# Side chain by side chain: a nanobody against a MarR regulator

The target was a MarR family transcriptional regulator from Thomasclavelia, possibly one domain of it: MTDFINKISILIVRILIIGGKMANSLYYLLFKTAHTQRKKNIPFLKELNLAPGQPKVLRYLYEQKRECLQKDITKGCDIEPATVSIMLNKLESNGFIKRNYSEENKRNVYIQLTELGKITFLKWQAYLDEREDITLRDFSKEERKQFINYLERLYDALLKEE

The starting binder was a 120-residue nanobody: QVQLQESGGGLVQPGGSLRLSCAASGFTFSGKYMNWVRQAPEKGLEWVSAISPNSEYKYYKDSVKGRFTVSRDNAKNTLYLQMNSLKPEDAAQYYCAKFSVRKLGGFDYRGQGTQVTVSS

The two are predicted to dock like this:
Amino acid sequence: MTDFINKISILIVRILIIGGKMANSLYYLLFKTAHTQRKKNIPFLKELNLAPGQPKVLRYLYEQKRECLQKDITKGCDIEPATVSIMLNKLESNGFIKRNYSEENKRNVYIQLTELGKITFLKWQAYLDEREDITLRDFSKEERKQFINYLERLYDALLKEE
Amino acid sequence: QVQLQESGGGLVQPGGSLRLSCAASGFTFSGKYMNWVRQAPEKGLEWVSAISPNSEYKYYKDSVKGRFTVSRDNAKNTLYLQMNSLKPEDAAQYYCAKFSVRKLGGFDYRGQGTQVTVSS
């Protein structure tokens, strides 16, 4: 009777050890890494008057050579239309974008970065690049390149799954 | 303490060229995005160009793209702006700057700047 209880206790300890190792699998490491990065970025987003996800929209608009329709942003950023509409309203309220009407088609509302929007995006980009250099300071240049390559290959493999 | 000293300004005719330099000290220049900003009379401070720490990314105001080239030499702690095809609207006091930590849309600039004058 007592010997059986001791065997159960040993088994429980082994399960906890195995469970701890399983928590460091690729899936959980990607999740923990992304979650940690997002948490560290939140204070700086607040300094810029940005919410999570909004820098993605600013980047898209900065990279376009022309004004964009809301549907272009929805598709280019892979964000649902209702969510994009809310983001654009807040971005406009903060002065980062402006809306322009086409005289030829008044239903078309074009979205353009303001000067403040461009500078705000550049401050965000500078923050990311400067922080990445600090975070990866113990990685060689070749290690950084290979890490990016592995992440790109993983992303492509996930996209090919149907 | 952070010091930034601009030079290379002058008087040129429209279509002329100038090369501005900025000597930096008192901070880790090689780890920071650097900017060129300018101020004309009766106008606020205007952003012109930015460059990443390793020069991999270069950014320009739309009105100067194709005419201006930003560069840096991290071994000499020096920032450069090559200005070609200068126009009267480019006339201003030019400063090199870091992004401001506390001022939304602002810059930290410390030098006296260098004057660019374009006259026909």
């Amino acid at each position: 009777m007592t010997d059986f209880i001791n065997k159960i206790s040993i088994l429980i300890v082994r399960i906890l050890i195995i469970g701890g190792k399983m928590a460091n699998s690729l899936y959980y490491l990607l999740f923990k890494t992304a979650h940690t990065q997002r948490k560290k970025n939140i204070p700086f987003l607040k300094e810029l008057n940005l919410a999570p996800g909004q820098p993605k929209v600013l980047r898209y608009l900065y990279e376009q050579k022309r004004e964009c329709l809301q549907k272009d942003i929805t598709k280019g950023c892979d964000i649902e239309p209702a969510t994009v509409s809310i983001m654009l309203n807040k971005l406009e309220s903060n002065g980062f974008i402006k809306r322009n009407y086409s005289e030829e088609n008044k239903r078309n509302v074009y979205i353009q970065l303001t000067e403040l929007g461009k500078i705000t995006f550049l401050k965000w980009q500078a923050y990311l690049d400067e922080r990445e250099d600090i975070t990866l300071r113990d990685f060689s240049k070749e290690e950084r390149k290979q890490f990016i390559n592995y992440l790109e290959r993983l992303y492509d493999a996930l996209l090919k799954e149907e | 303490q952070v010091q930034l000293q601009e030079s290379g300004g002058g008087l040129v005719q429209p279509g002329g060229s100038l090369r501005l330099s900025c000597a930096a000290s008192g901070f880790t220049f090689s780890g920071k995005y650097m900017n060129w900003v300018r101020q004309a009379p009766e106008k606020g401070l205007e952003w012109v160009s930015a460059i990443s720490p390793n020069s991999e990314y270069k950014y320009y105001k739309d009105s100067v793209k194709g005419r201006f080239t930003v560069s840096r030499d991290n071994a000499k702690n020096t920032l450069y702006l090559q200005m070609n095809s200068l126009k009267p609207e480019d006339a201003a006091q030019y400063y090199c700057a870091k992004f401001s930590v506390r001022k939304l849309g602002g810059f930290d600039y410390r030098g006296q700047g260098t004057q660019v004058t374009v006259s026909s």

The site lay on the target's helices, where hydrophobic I119, L122 and A126 sat among charged E115, K118, K123, D129 and E130. The nanobody met them with its three binding loops (CDR1 to CDR3) and part of its framework. Numbering runs sequentially along each chain, without an antibody scheme.

All structures and binding effects here were computed rather than measured, and could be mistaken. Each design was built from, and compared with, the best one so far, called the template.

## K32H and K58A

The binder bearing K32H and K58A was predicted to stick to the target less well than the template. In CDR1, K32 had only grazed target E130, while K58 in CDR2 had no consistent partner. The variant could not be placed reliably, and such sparse contacts did not explain the loss. Both lysines stayed.

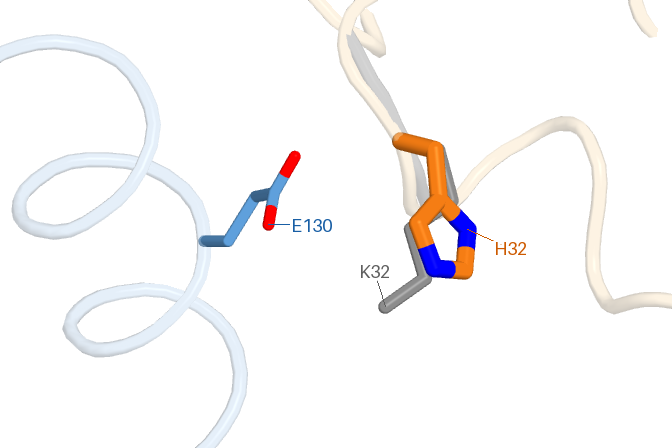
K32H near target E130, overlaid on the earlier pose, with the old side chain gray, the new one orange and target residues blue. In every panel, a dashed line is a polar contact in that particular model; the discussion ignores those that don't recur across predictions.

## F99E

With F99E, the prediction left the template as by far the better binder. The CDR3 phenylalanine had rested against target L122, K123 and A126, and no dependable pose emerged for glutamate. Putting a charge on this largely nonpolar patch was probably costly.

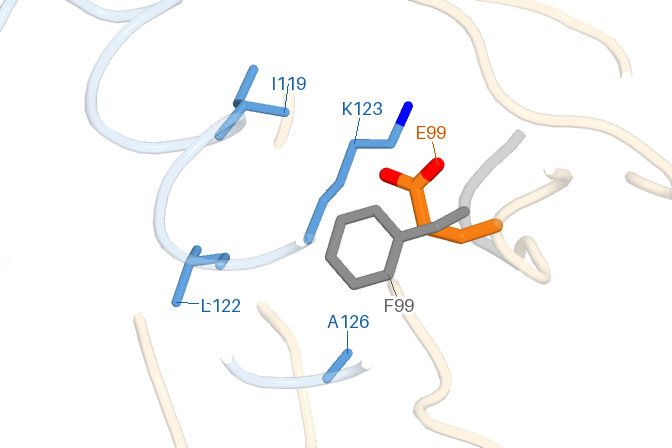
F99E overlaid on the earlier pose, with target I119, L122, K123 and A126.

## Y59V and L104T

Predicted binding strength for the Y59V and L104T variant seemed about level with the template, which was retained. In CDR2, V59 kept the tyrosine's contacts with target Y62 and L122 and added K118. In CDR3, T104 gave up target L48 and only brushed E47.

The binder also shifted. Its Y33 lost hydrogen bonds to target D129 and E130, while its K32 gained a salt bridge to E130 and its Y57 met target Y62. Gains and losses may have cancelled.

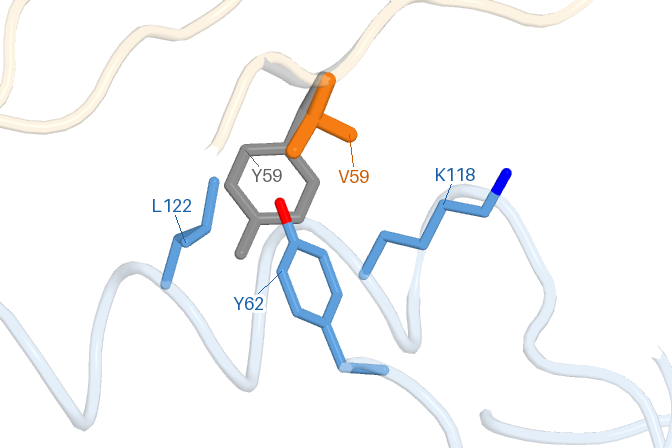
Y59V with target Y62, K118 and L122, the old binder overlaid on the new pose.

## S100D

Consider S100D, which improved predicted binding. This CDR3 position made a backbone hydrogen bond to target K123 both before and after. Nearby, binder V101 gained contact with target F44, and binder G106 gained a backbone hydrogen bond to K123. A negative charge near that lysine may have helped settle the loop. This design became the template.

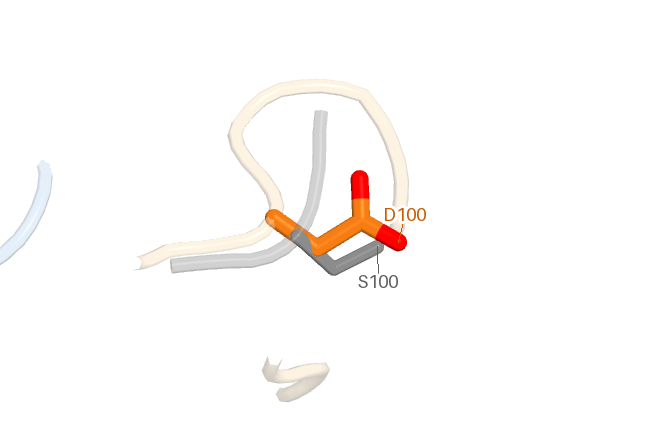
S100D, with no target residue near enough to be drawn.

## Y59V and F99Y

Introduced into the template, Y59V and F99Y produced a large loss in predicted binding. Binder Y59 had leaned on target Y62 and L122, and binder F99 on L122, K123 and A126; the variant had no trustworthy pose. Valine at 59 had been tolerated in another pairing, so suspicion fell on the added hydroxyl at 99, though that change was not tested alone.

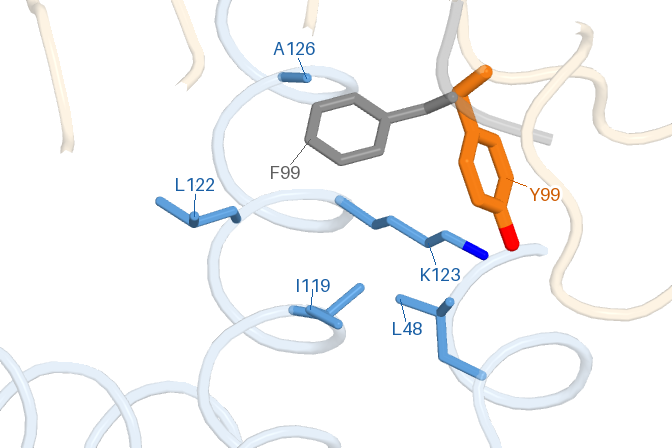
F99Y overlaid on the earlier pose, with target L48, I119, L122, K123 and A126.

## F99Q and D100Q

Next came F99Q and D100Q. Predicted call: sharply reduced binding. The pair removed the ring lying against target L122, K123 and A126, along with the negative charge near K123. Either loss could have unsettled CDR3, but the new contacts could not be modelled with confidence.

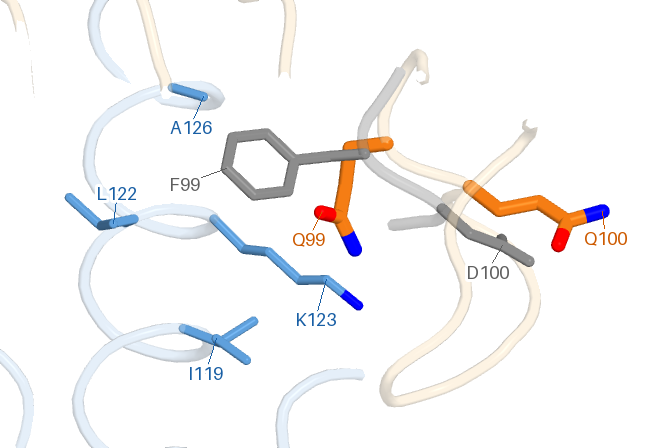
F99Q and D100Q overlaid on the earlier pose, with target I119, L122, K123 and A126.

## Y33L and D100E

The binder carrying Y33L and D100E was expected to hold the target far more weakly than the template. In CDR1, Y33 had touched target A126 and hydrogen-bonded to D129, with a backbone bond to E130. Leucine lacks both the ring and the hydroxyl, while glutamate at 100 keeps the charge but lengthens the side chain. The pose was uncertain, and the two effects could not be separated.

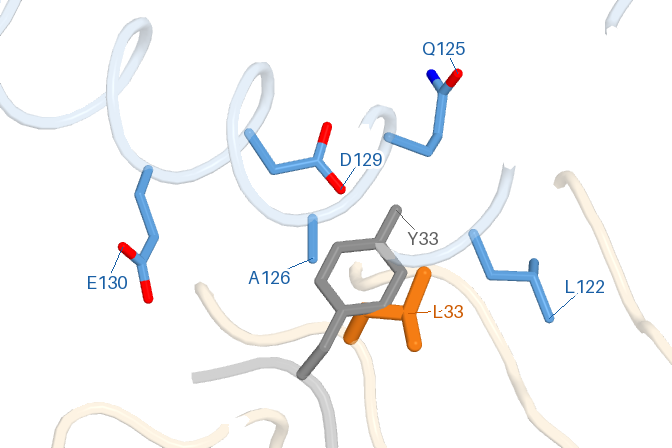
Y33L with target L122, Q125, A126, D129 and E130.

## Y33E

When Y33E went ahead alone, the template remained much the better binder in the prediction. No convincing pose was found. The mutation removed the tyrosine's fit against target A126 and D129, and its acid would probably have been repelled by D129 and E130.

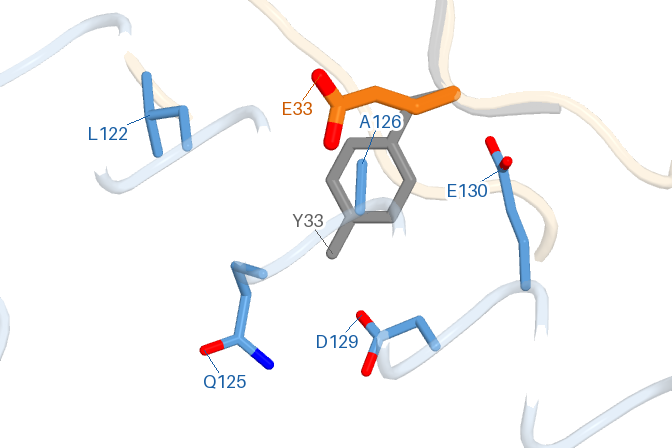
Y33E overlaid on the earlier pose, with target L122, Q125, A126, D129 and E130.

## V101M and G106W

Computed binding strength for the V101M and G106W variant was higher than for the template. In CDR3, methionine kept valine's contact with target F44 and also reached K123, A126 and Y127. Tryptophan exchanged glycine's backbone hydrogen bond for packing against target L48, I119, T120 and K123, while binder G105 picked up a backbone bond to K123.

Both larger side chains plausibly helped by covering nonpolar surface, though neither could be credited separately. Both were carried into the new template.

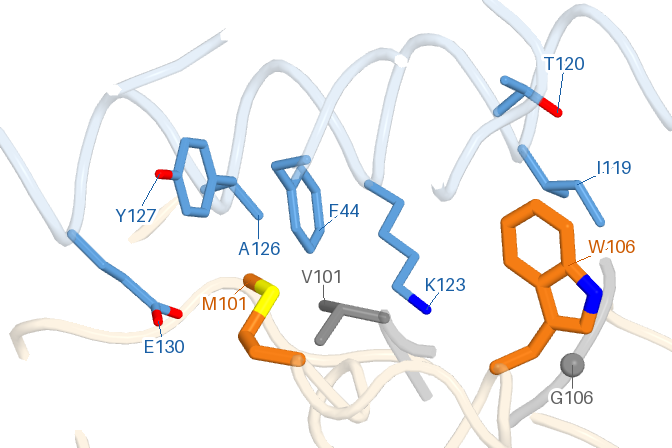
V101M and G106W with target F44, I119, T120, K123, A126, Y127 and E130.

## M101E and G105Y

Take M101E and G105Y, which together worsened modelled binding. Glutamate kept none of methionine's steady contacts with target F44, K123, A126 and Y127. Tyrosine at 105 lost the backbone hydrogen bond to K123 and merely skimmed that residue. Charge may have suited the first position poorly, and bulk the second.

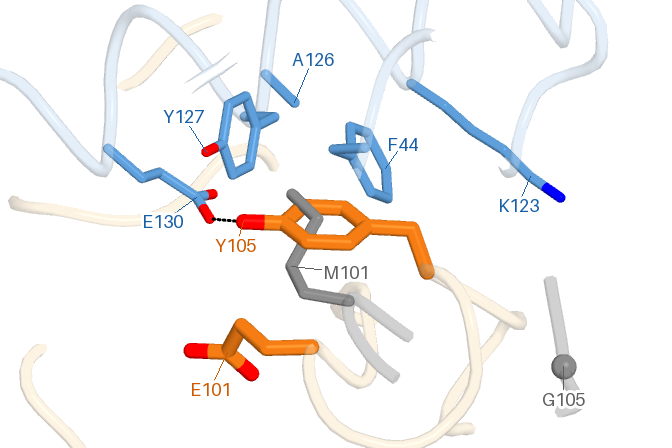
M101E and G105Y with target F44, K123, A126, Y127 and E130.

## K32H and M101V

Placed in the template, K32H and M101V caused a steep drop in predicted binding. Binder K32 had formed a salt bridge with target E130 in this template, and histidine, usually uncharged, hardly reached it. Valine at 101 still met target F44, A126 and Y127 but traded K123 for E130. The broken bridge and the shorter side chain may both have contributed.

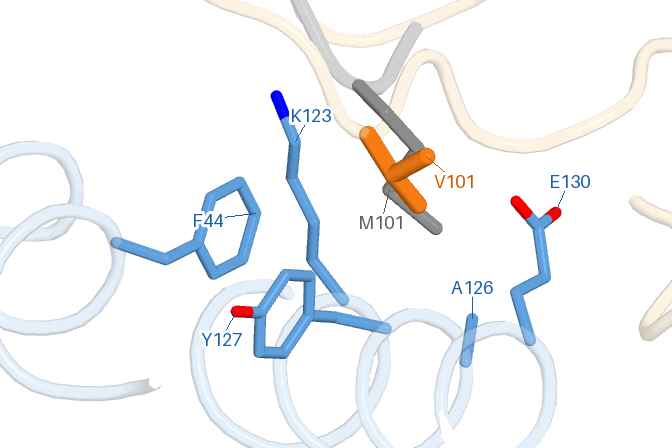
M101V with target F44, K123, A126, Y127 and E130.

## Y33A

For Y33A, the predicted call was much weaker binding. The tyrosine had lain against target Q125, A126 and D129 and hydrogen-bonded to D129, while the alanine variant found no reliable pose. A methyl group probably could not replace either interaction. Since alanine adds no charge, losing the tyrosine appeared costly in itself.

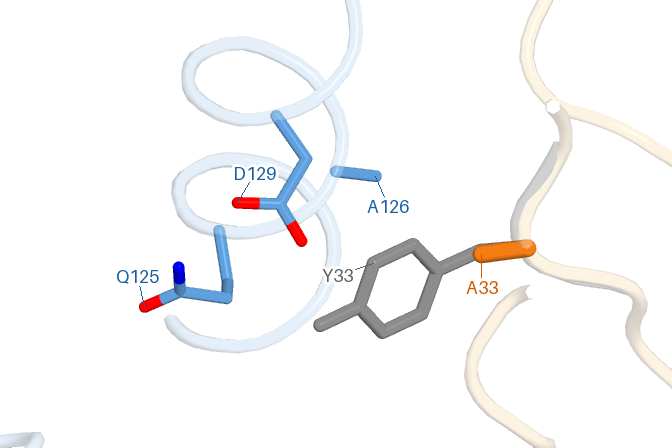
Y33A overlaid on the earlier pose, with target Q125, A126 and D129.

## Y59G

The binder with Y59G was predicted to grip the target less well than the template. Glycine retained only a trace of the tyrosine's contact with target Y62 and L122. Backbone hydrogen bonds from binder Y60 to target K118 and from binder D100 to target K123 also disappeared. Removing the side chain with nothing in return may have loosened the wider interface.

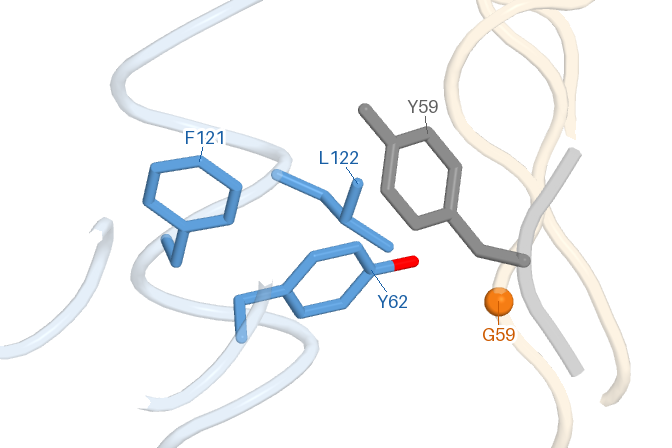
Y59G with target Y62, F121 and L122.

## M101R and W106Q

With M101R and W106Q in place, the template still came out as the better predicted binder. Arginine kept only target Y127 among methionine's partners. Glutamine lost tryptophan's contacts with target L48, I119 and T120 and scarcely met K123. These polar side chains seemed poor substitutes for hydrophobic bulk.

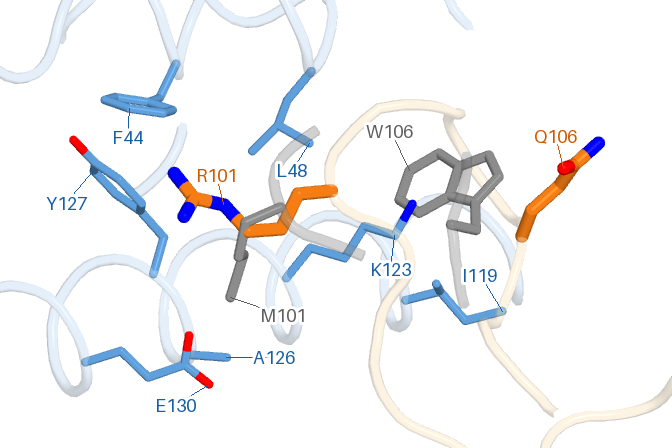
M101R and W106Q with target F44, L48, I119, K123, A126, Y127 and E130.

## P53H and Y59S

Modelled binding for the P53H and Y59S variant appeared stronger than for the template. In CDR2, proline had made no lasting contact, whereas H53 settled against target D129. Serine replaced the tyrosine's packing with a hydrogen bond to target Y62, and binder Y57 came to rest on target Y62 and Q125.

Those replacement contacts may explain why a small residue at 59 fared better here than glycine had, although H53 could also have supplied the gain. The pair joined the template.

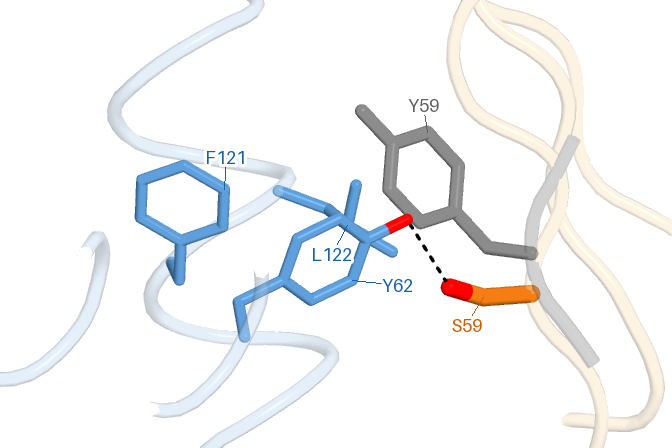
Y59S with target Y62, F121 and L122.

## Y33M and Y57R

Added to the template, Y33M and Y57R brought a large loss in computed binding. Methionine lay against target L122, K123 and A126, giving up Q125 and the hydrogen bond to D129, while binder F99 lost contact with L122. Arginine at 57 preserved the contacts with target Y62 and Q125. That pointed toward position 33, without clearing the arginine.

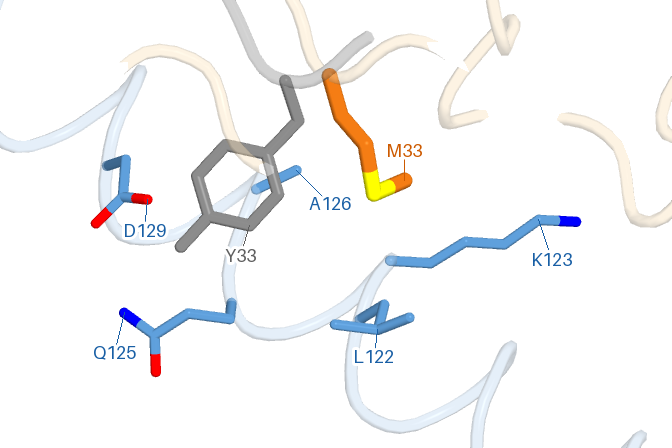
Y33M with target L122, K123, Q125, A126 and D129.

## The resulting nanobody

The best design carried P53H, Y59S, S100D, V101M and G106W. It was predicted to bind far better than the start, with moderate confidence in its modelled interface.

Its sequence was: QVQLQESGGGLVQPGGSLRLSCAASGFTFSGKYMNWVRQAPEKGLEWVSAISHNSEYKSYKDSVKGRFTVSRDNAKNTLYLQMNSLKPEDAAQYYCAKFDMRKLGWFDYRGQGTQVTVSS

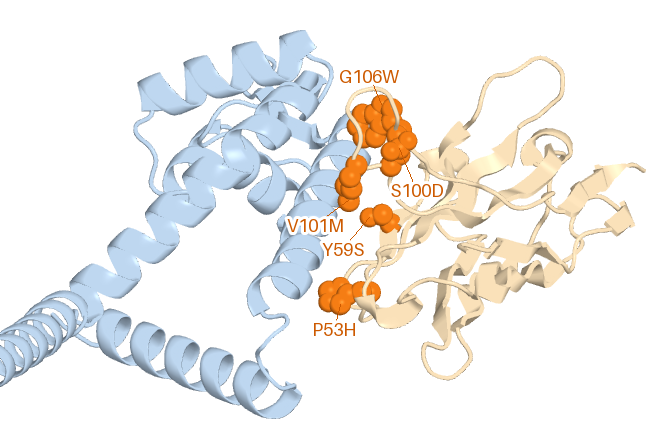
The whole final complex, with the target pale blue, the binder pale orange and side chains that differ from the start as orange spheres.

## What this target wants from a binder

The predictions favored two aromatic anchors on the binder: tyrosine at 33, hydrogen-bonded to target D129, and phenylalanine at 99, against target L122, K123 and A126. Every design that replaced either fared far worse. Beside them, the preferred CDR3 combined aspartate at 100 with hydrophobic M101 and W106, which spread across target F44, Y127 and I119. Its backbone bonded to target K123 at D100 and G105.

Around that core, the favored design paired binder K32, K61 and D62 with the opposite charges of target E130, E115 and K118, although positions 61 and 62 were never varied. In CDR2, H53, Y57 and S59 together engaged target D129, Q125 and Y62.

The predictions argued against acids at binder positions 33 and 99, alanine at 33 and glycine at 59. On the weaker evidence of paired mutations, they also discouraged charge at 101, bulk at 105, a polar replacement at 106 and loss of the lysine at 32.